Q: The target is a HEPN domain-containing protein from Oscillatoriophycideae, possibly a single domain of it.

Target sequence: MTFNWEDYLTLATELFGESSTSSIQEARFRSAISRAYYAAFNQARIFLESRDKVIIPSVNVHKYVISQFQTSLDNRRHKIGNCLLVLRVYRNQADYDPDIIIKNETCQEALVLARRIILSLDNL

Starting minibinder: SEEDKEMLKLGLLVVRILLKRYKNNPRLKKMFRELKREIERALATGDYDLETIRRRMVENFRTGREVKGDDDDDDDD

Folding the sequences together gives this model.
């Protein structure tokens, strides 16, 4: 049985939807953004390995995966890479920056980006 | 078209991220500032060739990827 990375996006959606009155609401938003990123990132990584037969390096994996899409001449792949880059910025803020406030709108944008990436990968 | 505008807006966000990332590299900073200006002009005027801008983005992103010490990595765990 192989873990389905899209379950991270399902989890992210549930964390977002349950956060409205929670005393730890921002922690739920930050967790949702992080899980949404990893859902999209791992689906992109699997795509490169399974369809393109790319050997993913053992270091700088996030940079490598994103750049493979961002530097493609295929418009659809280029767009996926740009979405991944932006979503990764949100994840870095959510995971490592205690000095910013992460609001509902930012979390919602991250979920939209993640869904767009996964749907776009499915249509390649 | 609206899809073209969304593509340009996404590209602009990416260029802003890259300008911050490469703020200590004058060559890349200049290159991405020029790309930023082109995307902004396209959005403001509506007079652009999207395919030309996209190819320039791909070329500039490839140049940036080749620079040692690209600091977009984080704790992967």

A: All structures and binding changes here are computational predictions, unconfirmed by measurement.

Q: The first trial is Leu10Trp in the binder's first helix, where leucine packs against the target's Asn82 and Cys83. Is binding predicted to be enhanced?

A: No, greatly diminished. The variant has no reliable modelled placement on the target. Tryptophan's large ring system probably cannot fit where leucine sits.

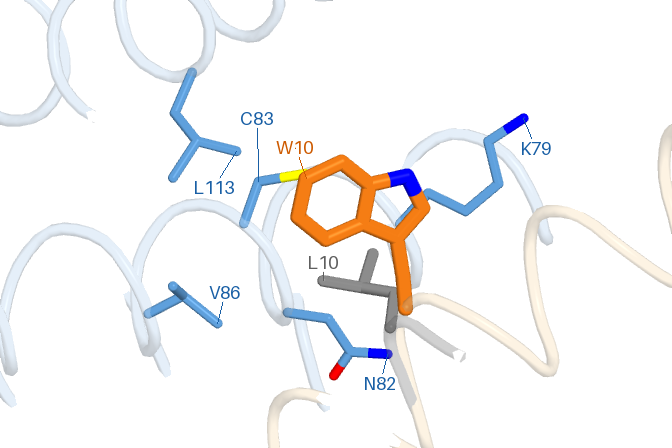
Leu10Trp near the target's Asn82, Cys83 and Val86, with the old side chain gray, the new one orange and target residues blue. These views use one predicted model apiece and draw its polar contacts as dashes; only those that persist from model to model count as bonds in the text.

Q: Arg62, in the binder's third helix, lies against the target's Thr71 and hydrogen-bonds to its backbone. Should Arg62Ala be expected to bind worse than the running best?

A: Yes, worse. Alanine only grazes Thr71, and seems too short to replace either the packing or the bond.

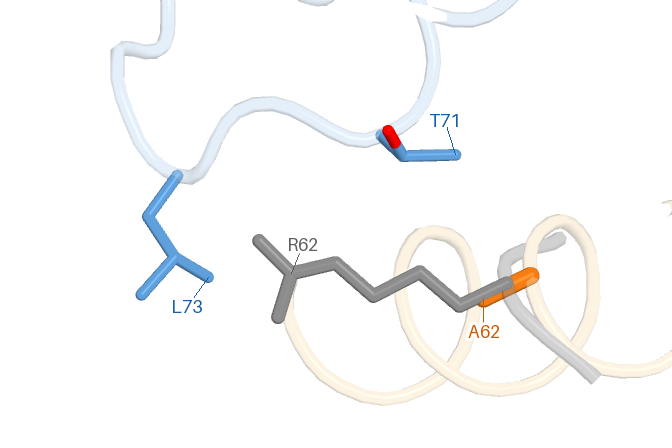
Arg62Ala with the target's Thr71 and Leu73.

Q: Val58, a turn earlier, rests on the target's Thr71 and His78. Would Val58Ala help or hurt the predicted interaction?

A: Hurt. Alanine keeps Thr71 but loses His78. The binder's Arg55 and Met57 pick up contacts with the target's Leu73 and His78, respectively, apparently without making up for the smaller side chain.

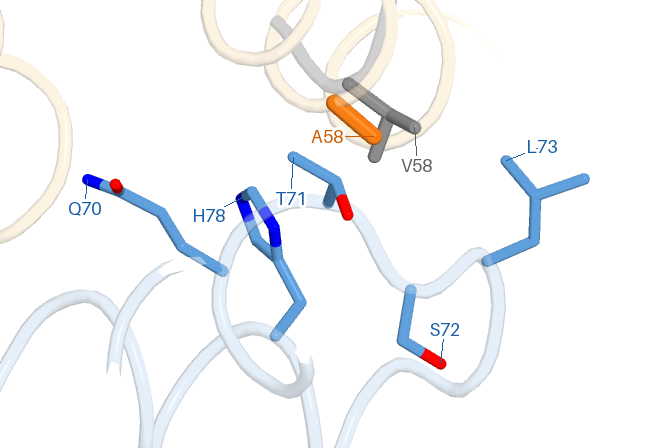
Val58Ala with the target's Thr71, Leu73 and His78.

Q: Asp72, in the binder's acidic tail, touches the target's Lys63 and forms a salt bridge with its Arg88. Does Asp72Lys enhance modelled binding?

A: No, it is essentially unaltered. Lysine finds no lasting contact. The tail is probably flexible enough to accommodate a reversed charge, so that bridge may be worth little.

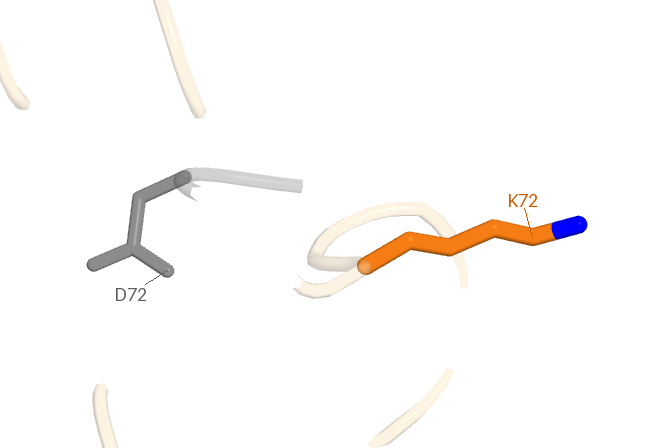
Asp72Lys, with the old binder laid onto the new pose and no target residue close enough to draw.

Q: Met7, in the binder's first helix, packs against the target's Asn75. Is Met7Glu predicted to bind worse than the running best?

A: No, it should bind better, and it becomes the running best. Glutamate lies along the target's Lys79 and forms a salt bridge with it, a charge pairing that plausibly explains the gain. The binder's Arg54 also trades its contacts with the target's Leu73 and His78 for a hydrogen bond to Asn75.

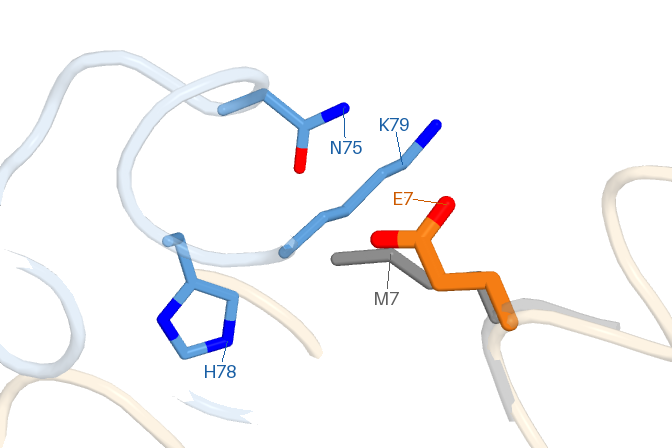
Met7Glu with the target's Asn75, His78 and Lys79.

Q: The binder's Val14, on the same helix, sits against the target's Asn82 and Leu85. Would Val14Leu help or hurt, by prediction?

A: Hurt, badly. No dependable bound arrangement emerges. Leucine is only one carbon larger, which suggests a snug site where extra reach pushes the helices apart.

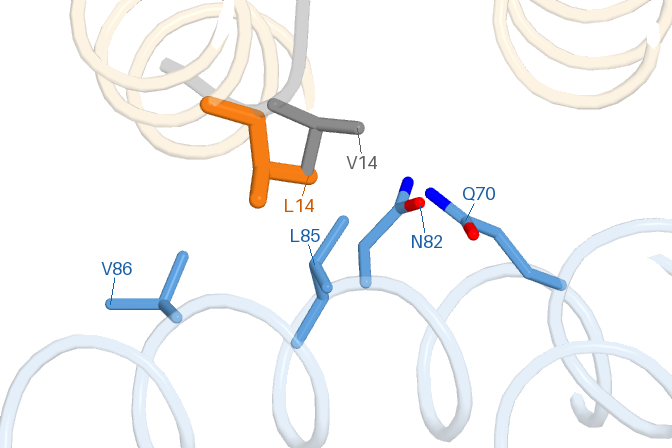
Val14Leu with the target's Asn82, Leu85 and Val86.

Q: Arg65, in the binder's third helix, now touches the target's Ser67 and Thr71 and hydrogen-bonds to the latter. Is Arg65Asn expected to enhance binding?

A: No, it leaves it essentially unaltered. Those contacts go, as does the binder's Leu18 contact with the target's Leu85. However, the backbones of binder residues 65 and 67 hydrogen-bond to the target's Lys63, perhaps compensating.

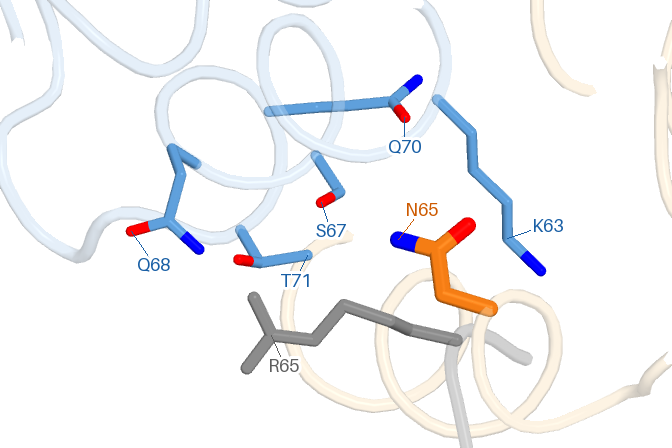
Arg65Asn with the target's Lys63, Ser67 and Thr71.

Q: Asp71, in the binder's tail, only brushes the target's Lys63. Should Asp71Ser bind worse than the running best in the model?

A: No, about the same. Serine brushes the target's Asn60 instead, and the binder's Arg65 stops packing on the target's Thr71. Neither side chain at this tail position seems to contribute much.

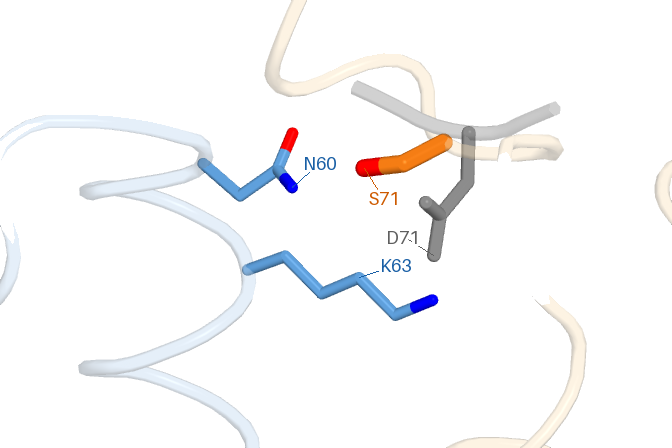
Asp71Ser with the target's Asn60 and Lys63.

Q: Back to the binder's Arg62, with its packing and backbone hydrogen bond at the target's Thr71. Would Arg62Lys help or hurt predicted binding?

A: Neither, really. Lysine loses the bond but keeps the packing. Taken with the alanine result, this suggests that a long side chain covering Thr71 matters more than the bond.

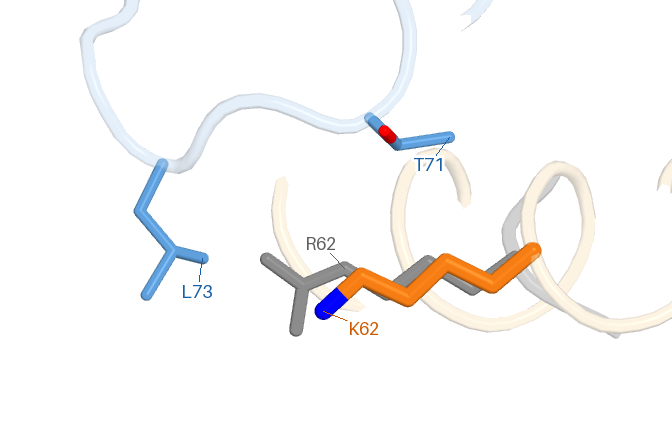
Arg62Lys with the target's Thr71 and Leu73.

Q: The binder's Asp73, another tail residue, makes glancing contact with the target's Asn60. Is computed binding enhanced by Asp73Gly?

A: No, essentially unaltered. Glycine makes no persistent contact, and there was probably little to lose.

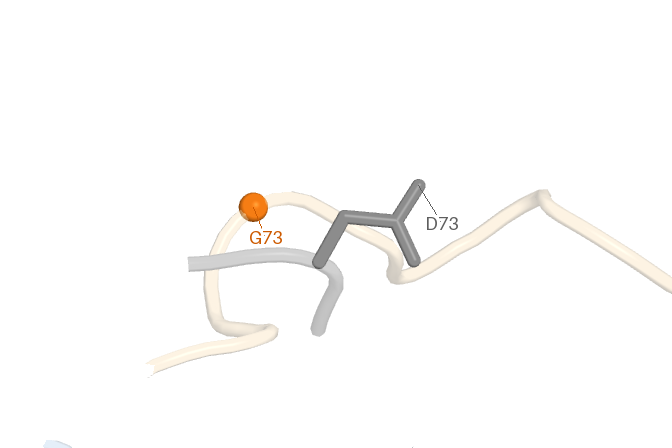
Asp73Gly, with the old binder overlaid on the new pose and no target residue near enough to show.

Q: Leu50, in the binder's third helix, has no stable contact with the target. Is Leu50Ser expected to bind worse than the running best?

A: Yes, worse. Serine makes none either, and the binder's Arg54 even regains the target's His78, so contacts don't explain the loss. Leucine may support the binder's own fold, which a small polar residue would do less well.

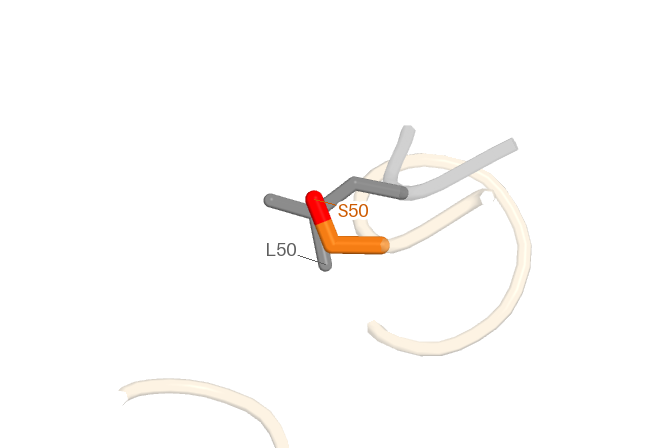
Leu50Ser, with no target residue close enough to draw.

Q: The binder's Val58 still rests on the target's Thr71 and His78. Would Val58Arg help or hurt the modelled interaction?

A: Help, and it is carried forward. Arginine keeps both contacts, extends over the target's Ser72 and Leu73, and hydrogen-bonds to their backbones and to Asn75. The binder's Glu51 replaces Arg54 in bonding to Asn75, Arg54 returns to His78, and Arg65 leaves Thr71. Since alanine did worse here, the site appears to reward reach, with a tip that donates hydrogen bonds to the target's loop.

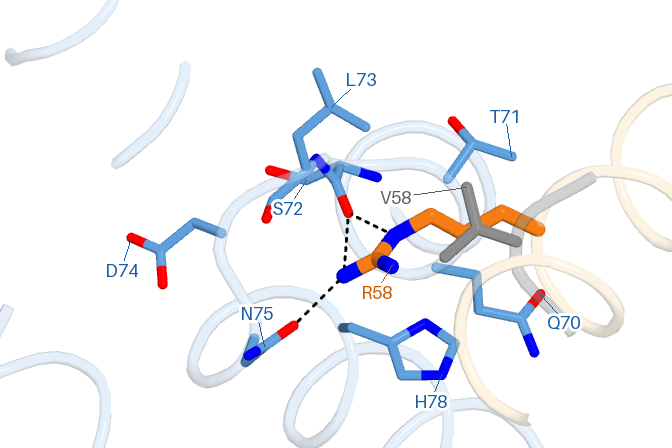
Val58Arg with the target's Thr71, Ser72, Leu73, Asn75 and His78.

Q: In this running best, the binder's Asp71 has no regular target contact. Does Asp71Ser enhance predicted binding now?

A: No, it is again essentially unaltered. Serine skims the target's Asn60, and the binder's Met57 meets the target's His78. Position 71 still looks peripheral.

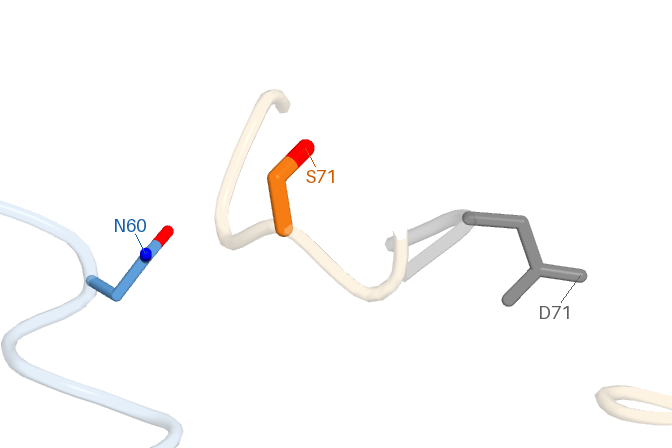
Asp71Ser near the target's Asn60, with the old binder laid onto the new pose.

Q: The binder's Asp72 retains its salt bridge with the target's Arg88. Is Asp72Asn predicted to bind worse than the running best?

A: No, about the same. Asparagine only grazes the target's Lys63, and the binder's Asp70 loses its bridge to that lysine. But the binder's Asp76 takes over Arg88, suggesting that the tail's aspartates can stand in for one another.

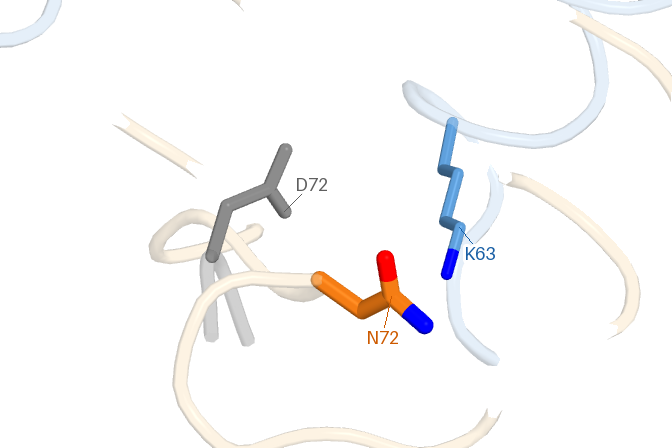
Asp72Asn near the target's Lys63, with the old binder overlaid on the new pose.

Q: This trial combines Leu13Ala, Phe61Leu, Arg65Tyr and Asp76Asn. On the target, Leu13 packs against Val86, Phe61 against Gln70, His78 and Asn82, and Arg65 hydrogen-bonds to Ser67, while Asp76 has no settled partner. Would the set help or hurt, as predicted?

A: Help, and all four join the running best. Tyr65 spreads over the target's Lys63, Ser67 and Thr71 and hydrogen-bonds to Gln70. Ala13 hardly reaches Val86, Leu61 keeps only Gln70, and Asn76 stays free. Elsewhere, the binder's Met57 gains His78 and its Asp70 loses the Lys63 salt bridge. The broad aromatic contact could contribute, but no substitution is tested alone, so none can take the credit.

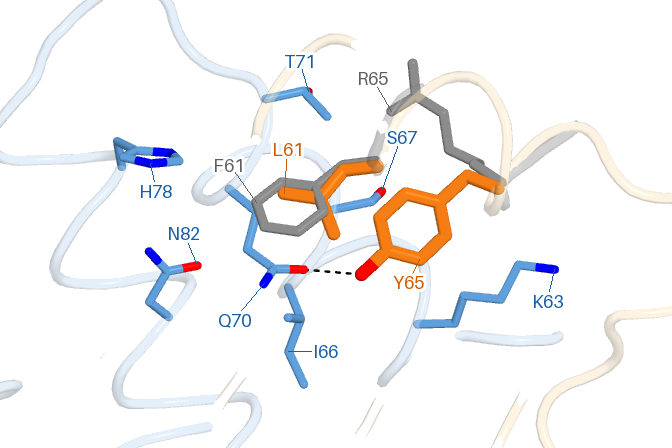
Arg65Tyr and Phe61Leu with the target's Lys63, Ser67, Gln70, Thr71 and His78.

Q: Next come Leu10Thr, Ile17Asn, Asp70Glu and Asp77Tyr together. In the binder's first helix, Leu10 packs on the target's Asn82 and Cys83, and Ile17 on Val86 and Val89. In its tail, Asp70's backbone bonds to the target's Lys63, while Asp77 hydrogen-bonds to Tyr38 and Tyr96 and pairs with Arg91. Is modelled binding enhanced?

A: No, sharply diminished, and the binder shifts position. Thr10 only skims Asn82 and Val86, Asn17 keeps just Val89, Glu70 bonds to the target's Asn92, and Tyr77 holds nothing steadily. The binder's Leu18 also leaves the target's Leu85. Making the helix's hydrophobic face polar may be costly, as may losing Asp77's network, but the effects cannot be separated.

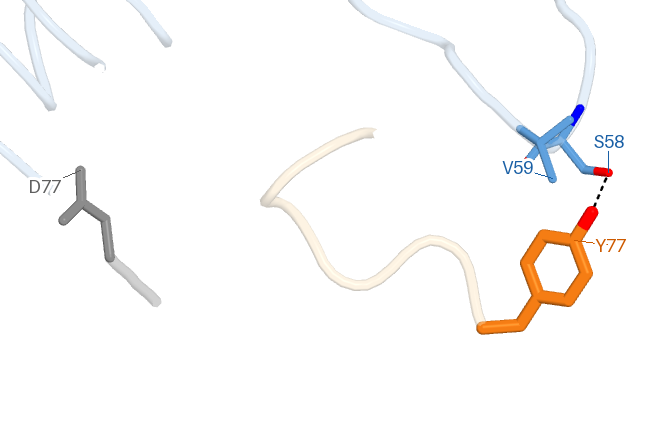
Asp77Tyr near the target's Ser58 and Val59, with the old binder laid onto the new pose.

Q: Glu51, in the binder's third helix, hydrogen-bonds to the target's Asn75. Should we expect Glu51Asp to bind worse than the running best?

A: No, about the same. The shorter aspartate scarcely reaches Asn75, so that bond seems dispensable.

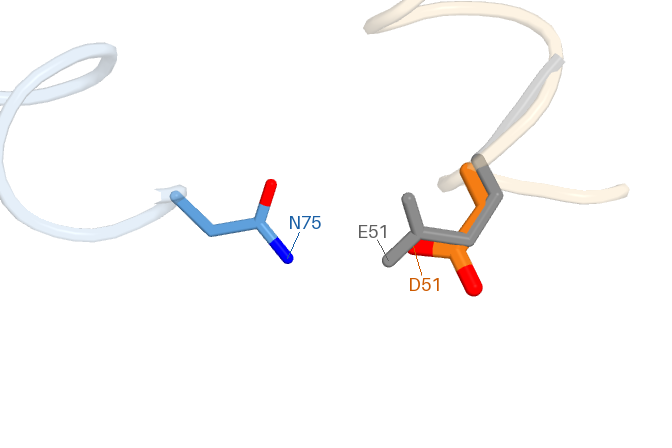
Glu51Asp with the target's Asn75.

Q: The binder's Met57, further along that helix, leans on the target's His78. Would Met57Leu help or hurt the computed interaction?

A: Neither, really. Leucine keeps the contact, probably because it offers similar hydrophobic bulk.

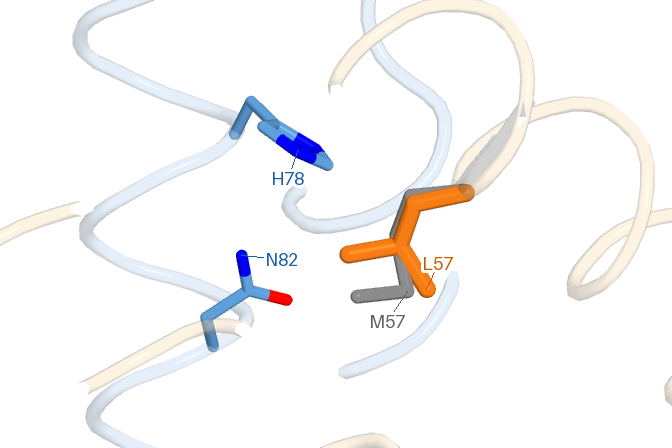
Met57Leu with the target's His78 and Asn82.

Q: Which design is best overall?

A: The one carrying Met7Glu, Leu13Ala, Val58Arg, Phe61Leu, Arg65Tyr and Asp76Asn. It is predicted to bind far better than the starting design, with a confidently modelled interface.

Final sequence: SEEDKEELKLGLAVVRILLKRYKNNPRLKKMFRELKREIERALATGDYDLETIRRRMRENLRTGYEVKGDDDDDDND

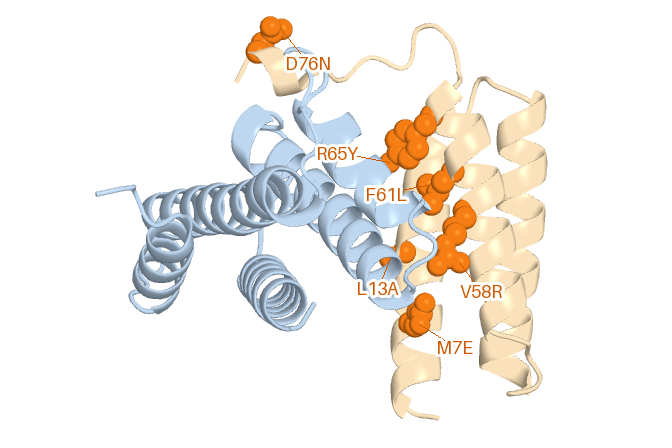
The final complex, with the target pale blue, the binder pale orange and side chains that differ from the start as orange spheres.

Q: What does this target want from a binder?

A: Along the binder's first helix, the predictions favor a closely fitted hydrophobic face. Leu10, Val14, Ile17 and Leu18 cover the target's helix from Asn82 to Val89, with an acid at position 7 beside the target's Lys79.

On the third helix, they favor long side chains: arginine at 58, bonding to the target's Ser72 and Leu73 backbones and Asn75, and arginine or lysine at 62, covering Thr71. Methionine or leucine at 57 suits the target's His78. Tyrosine at 65 and leucine at 61 are supported only as part of a combination.

The acidic tail meets the target's Arg88 and Arg91, yet tolerates the single substitutions tried at positions 71 to 73.

The predictions argue against extra bulk at binder positions 10 and 14, alanine at 58 or 62, and serine in place of Leu50, even though it lies off the interface. Less certainly, they discourage polar residues at 10 and 17 and the loss of Asp77.